The target was ribosome-binding factor A from Eubacteriales, a bacterial protein that helps the small ribosomal subunit mature.

Target sequence: MMLRSDRVGEEIKKVVADLIQNEIEDPRLPDLTTVTAVEVTRDLSYATIYVSALGNGDQIETTLSVMESAKKFIRYRIGQEIRLRNVPEIRFKYDNSIAEGNRISRIIDEVIAKDKLRRESNDLLNRKSKE

The site combined strand and loop residues around D31, L32, L54 and I98 with a helical surface bearing I104, I107, I108 and V111, bordered by charged side chains. The starting design was a helical minibinder of 86 residues.

Starting sequence: SQLENLIKQLQKKAKKEDTGFSENQKKEFLKELEKLKKLVKEKKVESPEIIKRIMILLFAAAAAIDAKDPELAFELIDEAIEILNQ

Computed backbone of the complex, before any changes:
């Protein structure tokens, strides 16, 4: 059984993701800005919207600044698209779990190593990069 | 879903002029992203663990585009597809 706050959180996630994709046109918004989670208090008073974006740490402040500058617009659209008695007060936080430099760097390093092994195998048969 | 939205953003990024992709590489990469998007829809990916693994690969692919390494970007998407076809 899903709590009402969890359902509202999922609805807010959909609305904000759509707004980021289609309506927030601030050129400062980093590539791959995405909503990773929304947490709504049980009394529906507050919603915390977690965002992440492509970068190595220096985009965190810019991402949050763009989202904060659009806060009133976003809250208005939440109220328009979701049937709520009171629209939660919204807050933005950055989700570090995906955009941590160590994690992304490790994955790139692992793929580079795997790609190198793949190339060494392919060199014996035929290089596919010509094709 | 959040994966579908992220894949769309990666498609937009790959279409930009200064990616290091040849026209054929761009076409093939966009095709591979479309394949991944269809898989995400079909599999109805709801596991937080799987979602996070795919998101990390998508972010890494975007970094590979910035590094002008289309082969690496392609391989990262192939890895994401492989996870879903398990």
């Amino acid at each position: 059984m899903m709590l009402r706050s969890d359902r509202v959180g999922e609805e807010i996630k959909k609305v904000v993701a759509d707004l980021i994709q289609n309506e927030i046109e601030d050129p400062r918004l980093p590539d791959l800005t995405t909503v990773t989670a929304v947490e709504v208090t049980r009394d529906l008073s507050y919603a915390t919207i977690y965002v992440s974006a492509l970068g190595n740490g220096d985009q965190i402040e810019t991402t949050l600044s763009v989202m904060e500058s659009a806060k009133k617009f976003i809250r208005y659209r939440i109220g328009q698209e979701i049937r709520l008695r009171n629209v939660p007060e919204i807050r933005f936080k950055y989700d570090n779990s995906i955009a941590e430099g160590n994690r992304i760097s490790r994955i790139i390093d692992e793929v580079i190593a795997k790609d190198k092994l793949r190339r060494e195998s392919n060199d014996l048969l035929n290089r596919k990069s010509k094709e | 879903s959040q994966l579908e939205n992220l894949i769309k953003q990666l498609q937009k990024k790959a279409k930009k002029e200064d990616t290091g992709f040849s026209e054929n590489q761009k076409k093939e990469f966009l095709k591979e992203l479309e394949k991944l998007k269809k898989l995400v829809k079909e599999k109805k990916v709801e596991s937080p663990e799987i979602i996070k693994r795919i998101m990390i690969l998508l972010f890494a692919a975007a970094a590979a585009i910035d590094a002008k390494d289309p082969e690496l970007a392609f391989e990262l998407i192939d890895e994401a597809i492989e996870i879903l076809n398990q």

All structures were computed, and each effect came from comparing predicted interfaces rather than from measurement. Every variant was made from, and compared with, the best design so far, called the parent sequence.

## Variant 1: L58R

L58R was predicted to weaken binding. L58, in binder helix 3, had only grazed target L32, and with arginine the complex could not be modelled with confidence. A long, charged side chain may have been hard to accommodate beside that hydrophobic residue.

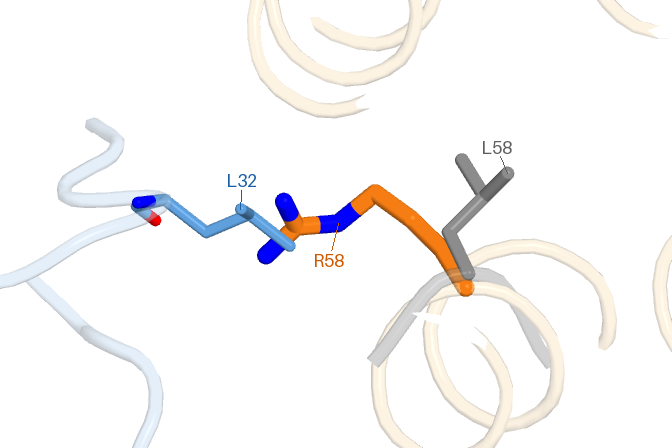
L58R overlaid on the parent pose near target L32, with the old side chain gray, the new one orange and target residues blue. Only one of the repeated predictions is pictured each time, with dashes for its possible hydrogen bonds; the text follows the consensus of the predictions, so the two can differ.

## Variant 2: A62L and E79L

Predicted affinity fell sharply with A62L and E79L. In helix 3, A62 had packed against target L32 and L54, while E79 in helix 4 had no steady partner. No reliable pose emerged. Leucine may have crowded the space alanine occupied, although the two mutations could not be separated.

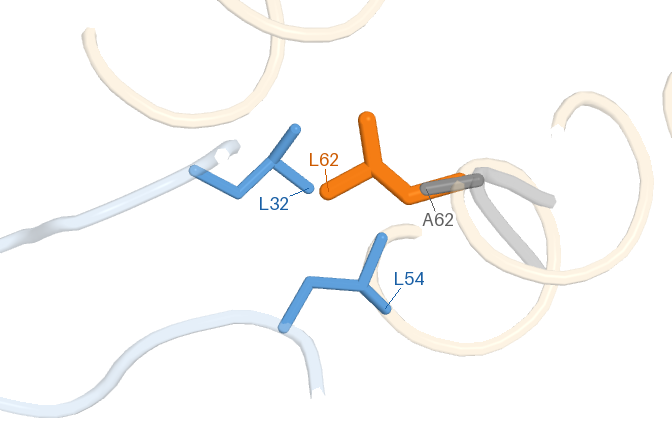
A62L overlaid on the parent pose, with target L32 and L54.

## Variant 3: I56V and A62L

The variant carrying I56V and A62L was predicted to bind far more weakly, and its placement was uncertain. I56, in helix 3, had only brushed target R103 and I107. The recurrence of A62L suggested crowding against target L32 and L54, without excluding an effect of the valine.

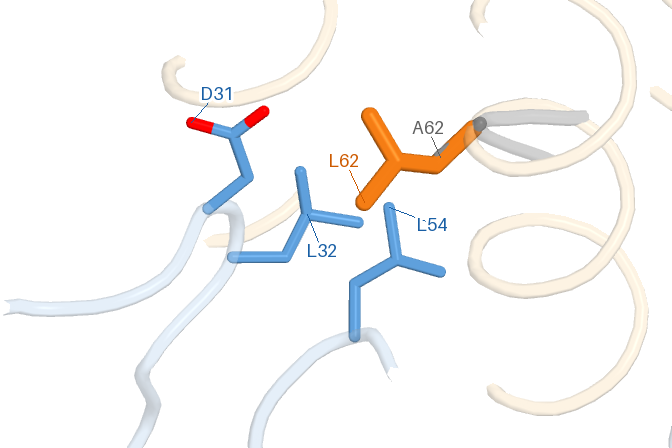
A62L overlaid on the parent pose, with target D31, L32 and L54.

## Variant 4: L58T

L58T left predicted affinity essentially unchanged. Threonine touched target L32 as lightly as leucine had, while binder L72 lost its packing on target V111. Position 58 apparently accepted a small polar residue more readily than a long, charged one. The mutation was not kept.

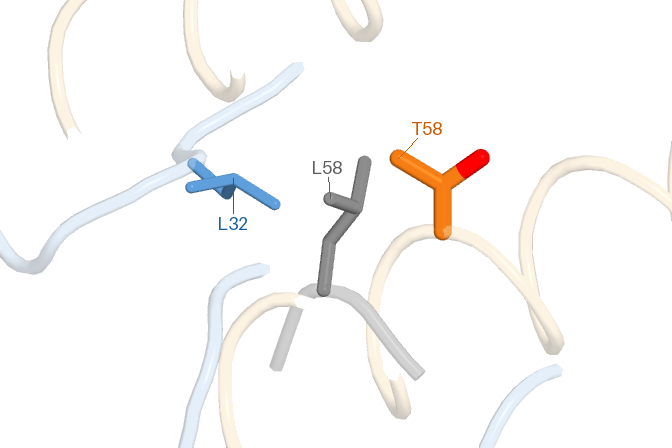
L58T beside target L32.

## Variant 5: L57V

With L57V, binding was predicted to stay about the same. This helix 3 position traded a glancing contact with target I107 for one with R103, and binder Q2 gained packing on target T36. Shortening so lightly engaged a side chain seemed to cost little, and the parent sequence stayed.

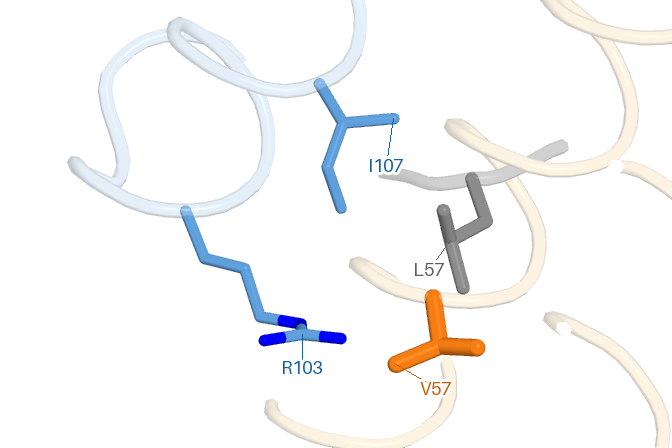
L57V with target R103 and I107.

## Variant 6: K8E and L58Y

Together, K8E and L58Y were predicted to impair binding severely. K8 in helix 1 had made only slight contact with target Q21, as had L58 with target L32. The variant had no dependable pose. Poor tolerance of large residues at 58 would fit the arginine and threonine results, but the charge reversal might also have contributed.

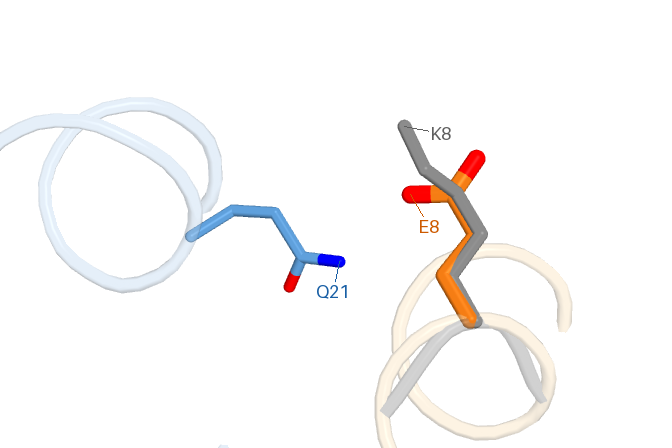
K8E overlaid on the parent pose near target Q21.

## Variant 7: L10R and K16R

L10R with K16R brought a large fall in predicted affinity, and the binder could not be placed confidently. L10 in helix 1 had no steady target contact, while the binder's loop residue K16 had formed a salt bridge with target D31. Since K16R preserved the charge, the contacts offered no clear explanation. Arginine at 10 may have disturbed the binder's own packing.

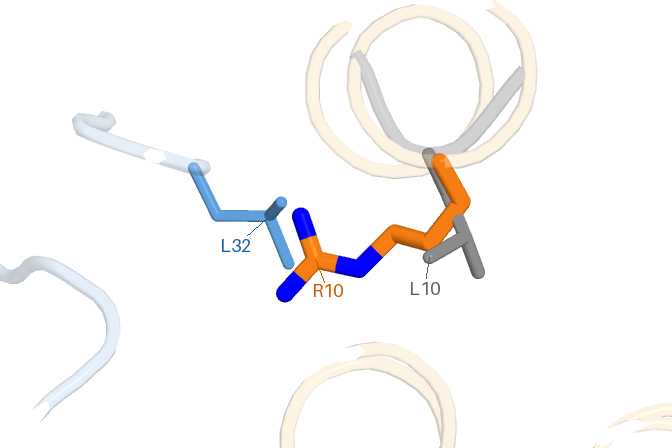
L10R overlaid on the parent pose near target L32.

## Variant 8: L6T

Predicted binding hardly changed with L6T. Threonine in helix 1 still packed on target L32, perhaps through its methyl group, although binder F59 lost contact with target S52. A full leucine seemed unnecessary here, but the parent sequence was retained.

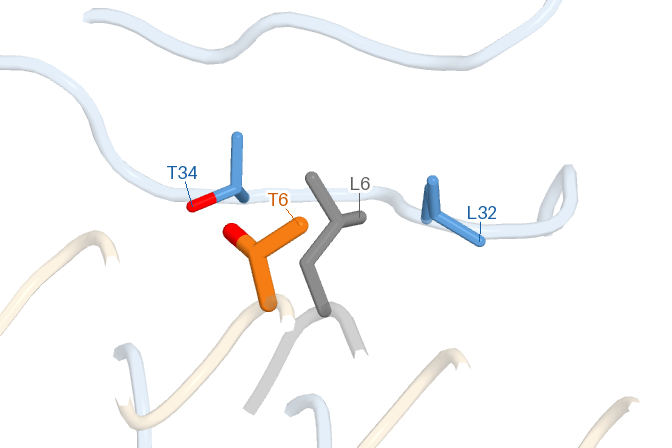
L6T with target L32 and T34.

## Variant 9: Q2Y and Q9T

The helix 1 pair Q2Y and Q9T was predicted to weaken binding greatly. Q2 had skimmed target K13 and T34 through T36. Q9 had packed on target L32 and hydrogen-bonded to the backbone of L32 and T33. The new pose was unreliable. Threonine may have been too short to reach that backbone, though the bulky tyrosine could also have been responsible.

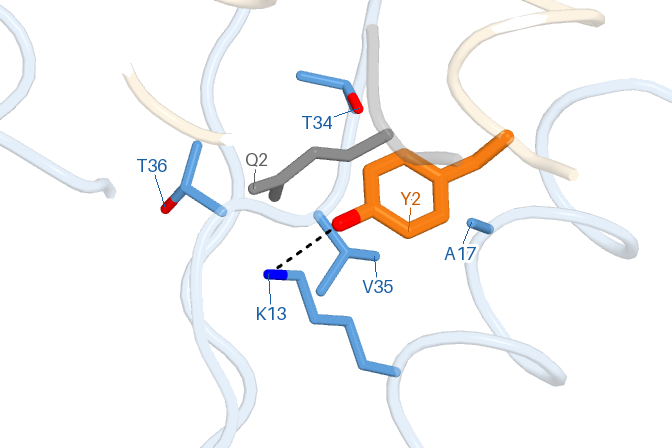
Q2Y with target K13, A17, T34, V35 and T36.

## Variant 10: I56W

Predicted affinity fell with I56W. Isoleucine had made marginal contact with target R103 and I107, and tryptophan yielded no trustworthy complex. Its large, rigid ring probably fitted poorly against the target helix.

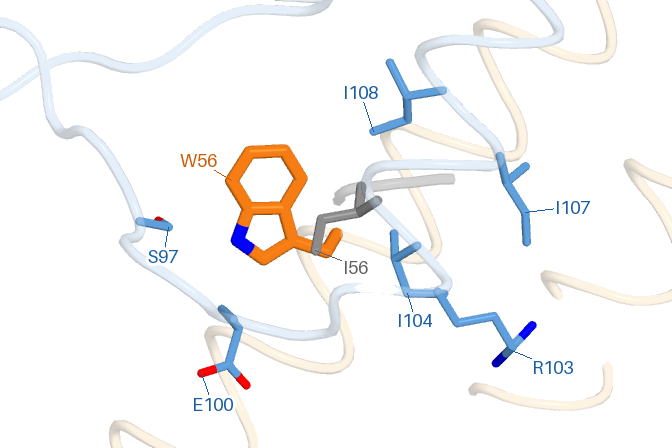
I56W with target S97, E100, R103, I104, I107 and I108.

## Variant 11: N5I and F59R

With N5I and F59R, the binder was predicted to bind much more weakly. N5 in helix 1 had lightly touched target A17 and Q21, whereas F59 in helix 3 had packed on target L32, S52, A53, L54, I98 and I104. No convincing pose remained. Putting a charge into that largely hydrophobic patch was the likelier cause, although it was not tested alone.

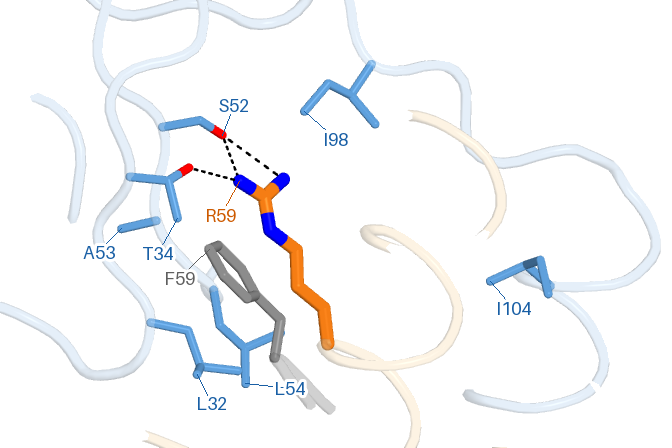
F59R with target L32, T34, S52, A53, L54, I98 and I104.

## Variant 12: K16N and L72Y

K16N and L72Y together had little effect on predicted affinity. Asparagine gave up the salt bridge to target D31, while tyrosine in helix 4 kept leucine's packing on target V111 and also reached I107. The changes may have offset each other, or both may have mattered little. Neither was carried forward.

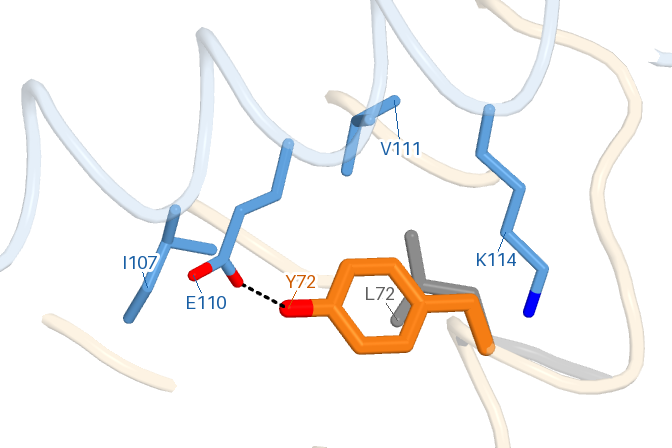
L72Y with target I107, E110, V111 and K114, the old binder overlaid on the new pose.

## Variant 13: A62M

A62M alone was predicted to impair binding heavily. Where alanine had rested against target L32 and L54, methionine left the complex poorly defined. Even a flexible hydrophobic chain seemed too large, supporting crowding as the explanation for both A62L variants.

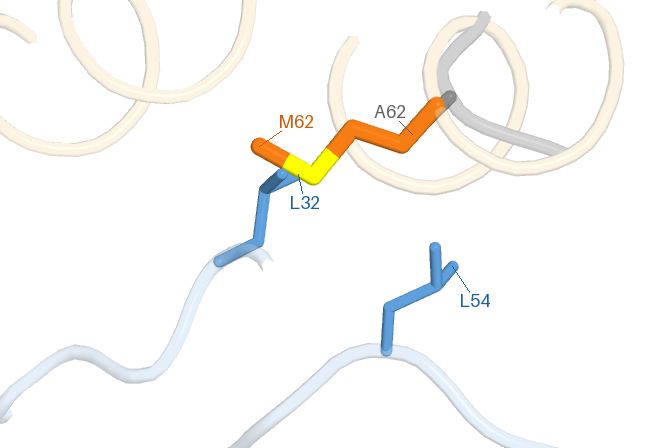
A62M overlaid on the parent pose, with target L32 and L54.

## Variant 14: I56Q

I56Q was predicted to strengthen binding. In place of isoleucine's faint contacts with target R103 and I107, glutamine packed on I98 and I104 and hydrogen-bonded to N102. Binder L57 gained packing on target I104 and binder A60 on target I108, while binder L72 lost target V111. A slender chain with a polar tip appeared to suit this mixed surface better than isoleucine or tryptophan. This variant became the parent sequence.

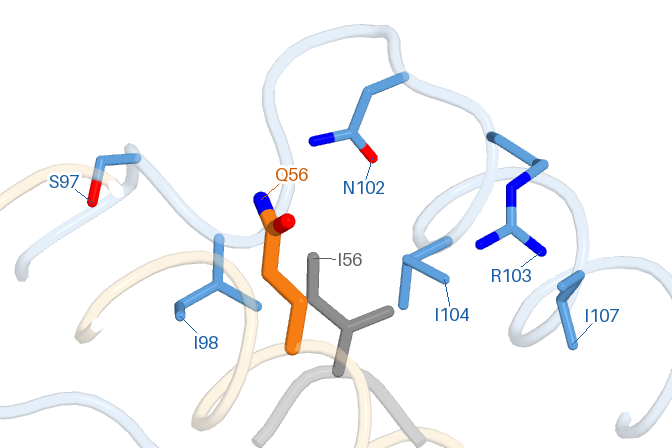
I56Q with target S97, I98, N102, R103, I104 and I107.

## Variant 15: Q2N and A63L

Adding Q2N and A63L lowered predicted affinity. N2 packed on target K13 and hydrogen-bonded to the V35 backbone, where glutamine had made only light contact. In helix 3, A63 had grazed target L54 and V111, and leucine packed on L54 and I108. Binder K16 regained its salt bridge with target D31.

However, hydrogen bonds from binder K52 to the target S97 backbone and from binder Q56 to target N102 disappeared, as did binder A60's packing on target I108. Leucine may have displaced helix 3, though its effect was not isolated.

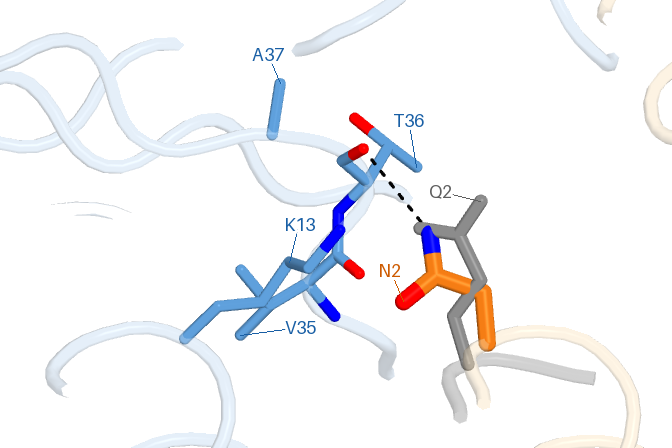
Q2N with target K13, V35, T36 and A37.

## Variant 16: Q56L and A67M

Predicted affinity dropped steeply with Q56L and A67M, and the pose became uncertain. Q56 had packed on target I98 and I104 and donated or accepted a hydrogen bond at N102, which leucine could not do. A67 in helix 3 had packed on target D115, where methionine may have been too bulky. Either mutation could have accounted for the loss.

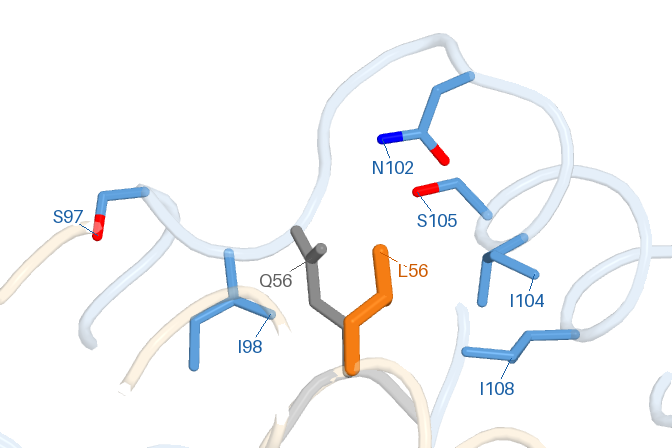
Q56L with target S97, I98, N102, I104, S105 and I108.

## Variant 17: Q2N and E75L

The combination of Q2N and E75L was predicted to bind far more tightly. N2 again packed on target K13. In helix 4, E75 had lacked a steady partner, whereas leucine packed on target V111 and D115. The pose shifted: binder K13 and K16 gained packing and a salt bridge, respectively, with target D31, while binder K52 approached the like-charged target R103. Binder Q56 lost its hydrogen bond to target N102, and binder L57 and A67 lost packing on target I104 and D115, respectively.

Replacing an acid with a hydrophobic residue may have helped helix 4 settle beside target V111 and D115, but neither mutation was tested alone. Both were carried into the new parent sequence.

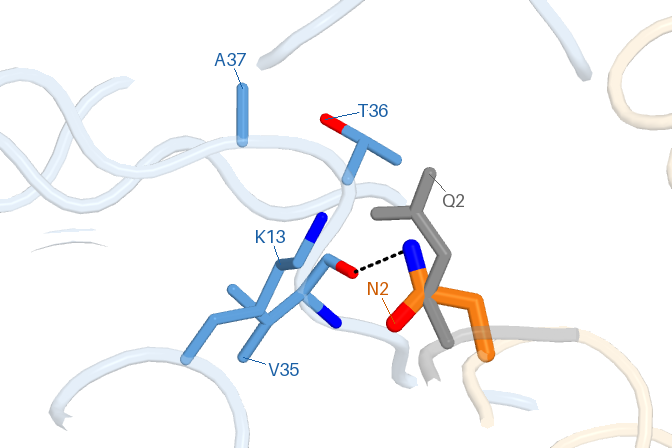
Q2N with target K13, V35, T36 and A37.

## Variant 18: A62P

A62P was predicted to weaken binding substantially. Proline still packed on target L32 and L54, and binder L76 lost contact with target I108. These changes alone hardly explained so large an effect. Proline lacks a backbone amide hydrogen and may have distorted helix 3.

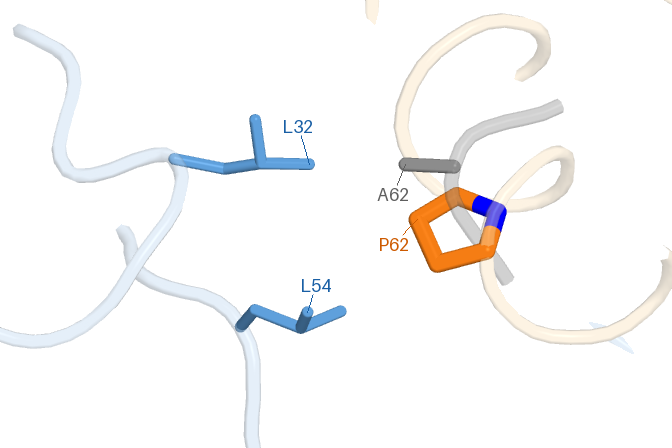
A62P with target L32 and L54.

## The final design and the target's preferences

Variant 17 was the best design overall. It carried Q2N, I56Q and E75L, had a confidently modelled interface, and was predicted to bind far more tightly than the starting design.

Final sequence: SNLENLIKQLQKKAKKEDTGFSENQKKEFLKELEKLKKLVKEKKVESPEIIKRIMQLLFAAAAAIDAKDPELAFLLIDEAIEILNQ

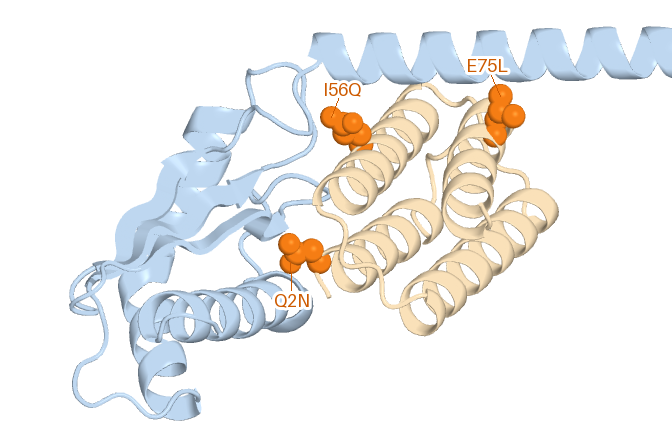
The final complex, with the target pale blue, the binder pale orange and side chains that differ from the start as orange spheres.

The predictions favored a hydrophobic center, with aromatic binder F59 against target L32, L54 and I98 and alanine at 62 against L32 and L54. Binder Q9 added a hydrogen bond to the target T33 backbone. Glutamine was preferred at 56, where it finally packed on target I98 and I107, so its earlier hydrogen bond was apparently dispensable.

The favored design also covered target I108, V111 and I112 with binder leucines 72, 75 and 76. Salt bridges lined the edges: binder K13 and K16 met target D31, binder R53 met target E110, and binder E79 and E82 met target K114, with E82 also reaching R118. Their individual contributions were not established.

Binder positions 6, 57 and 58 tolerated smaller residues without a predicted gain. The predictions argued against larger side chains or proline at 62, tryptophan at 56 and arginine at 58. Less directly, because the evidence came from paired mutations, they discouraged a charge at 59, a shorter residue at 9 and added bulk at 58, 63 or 67.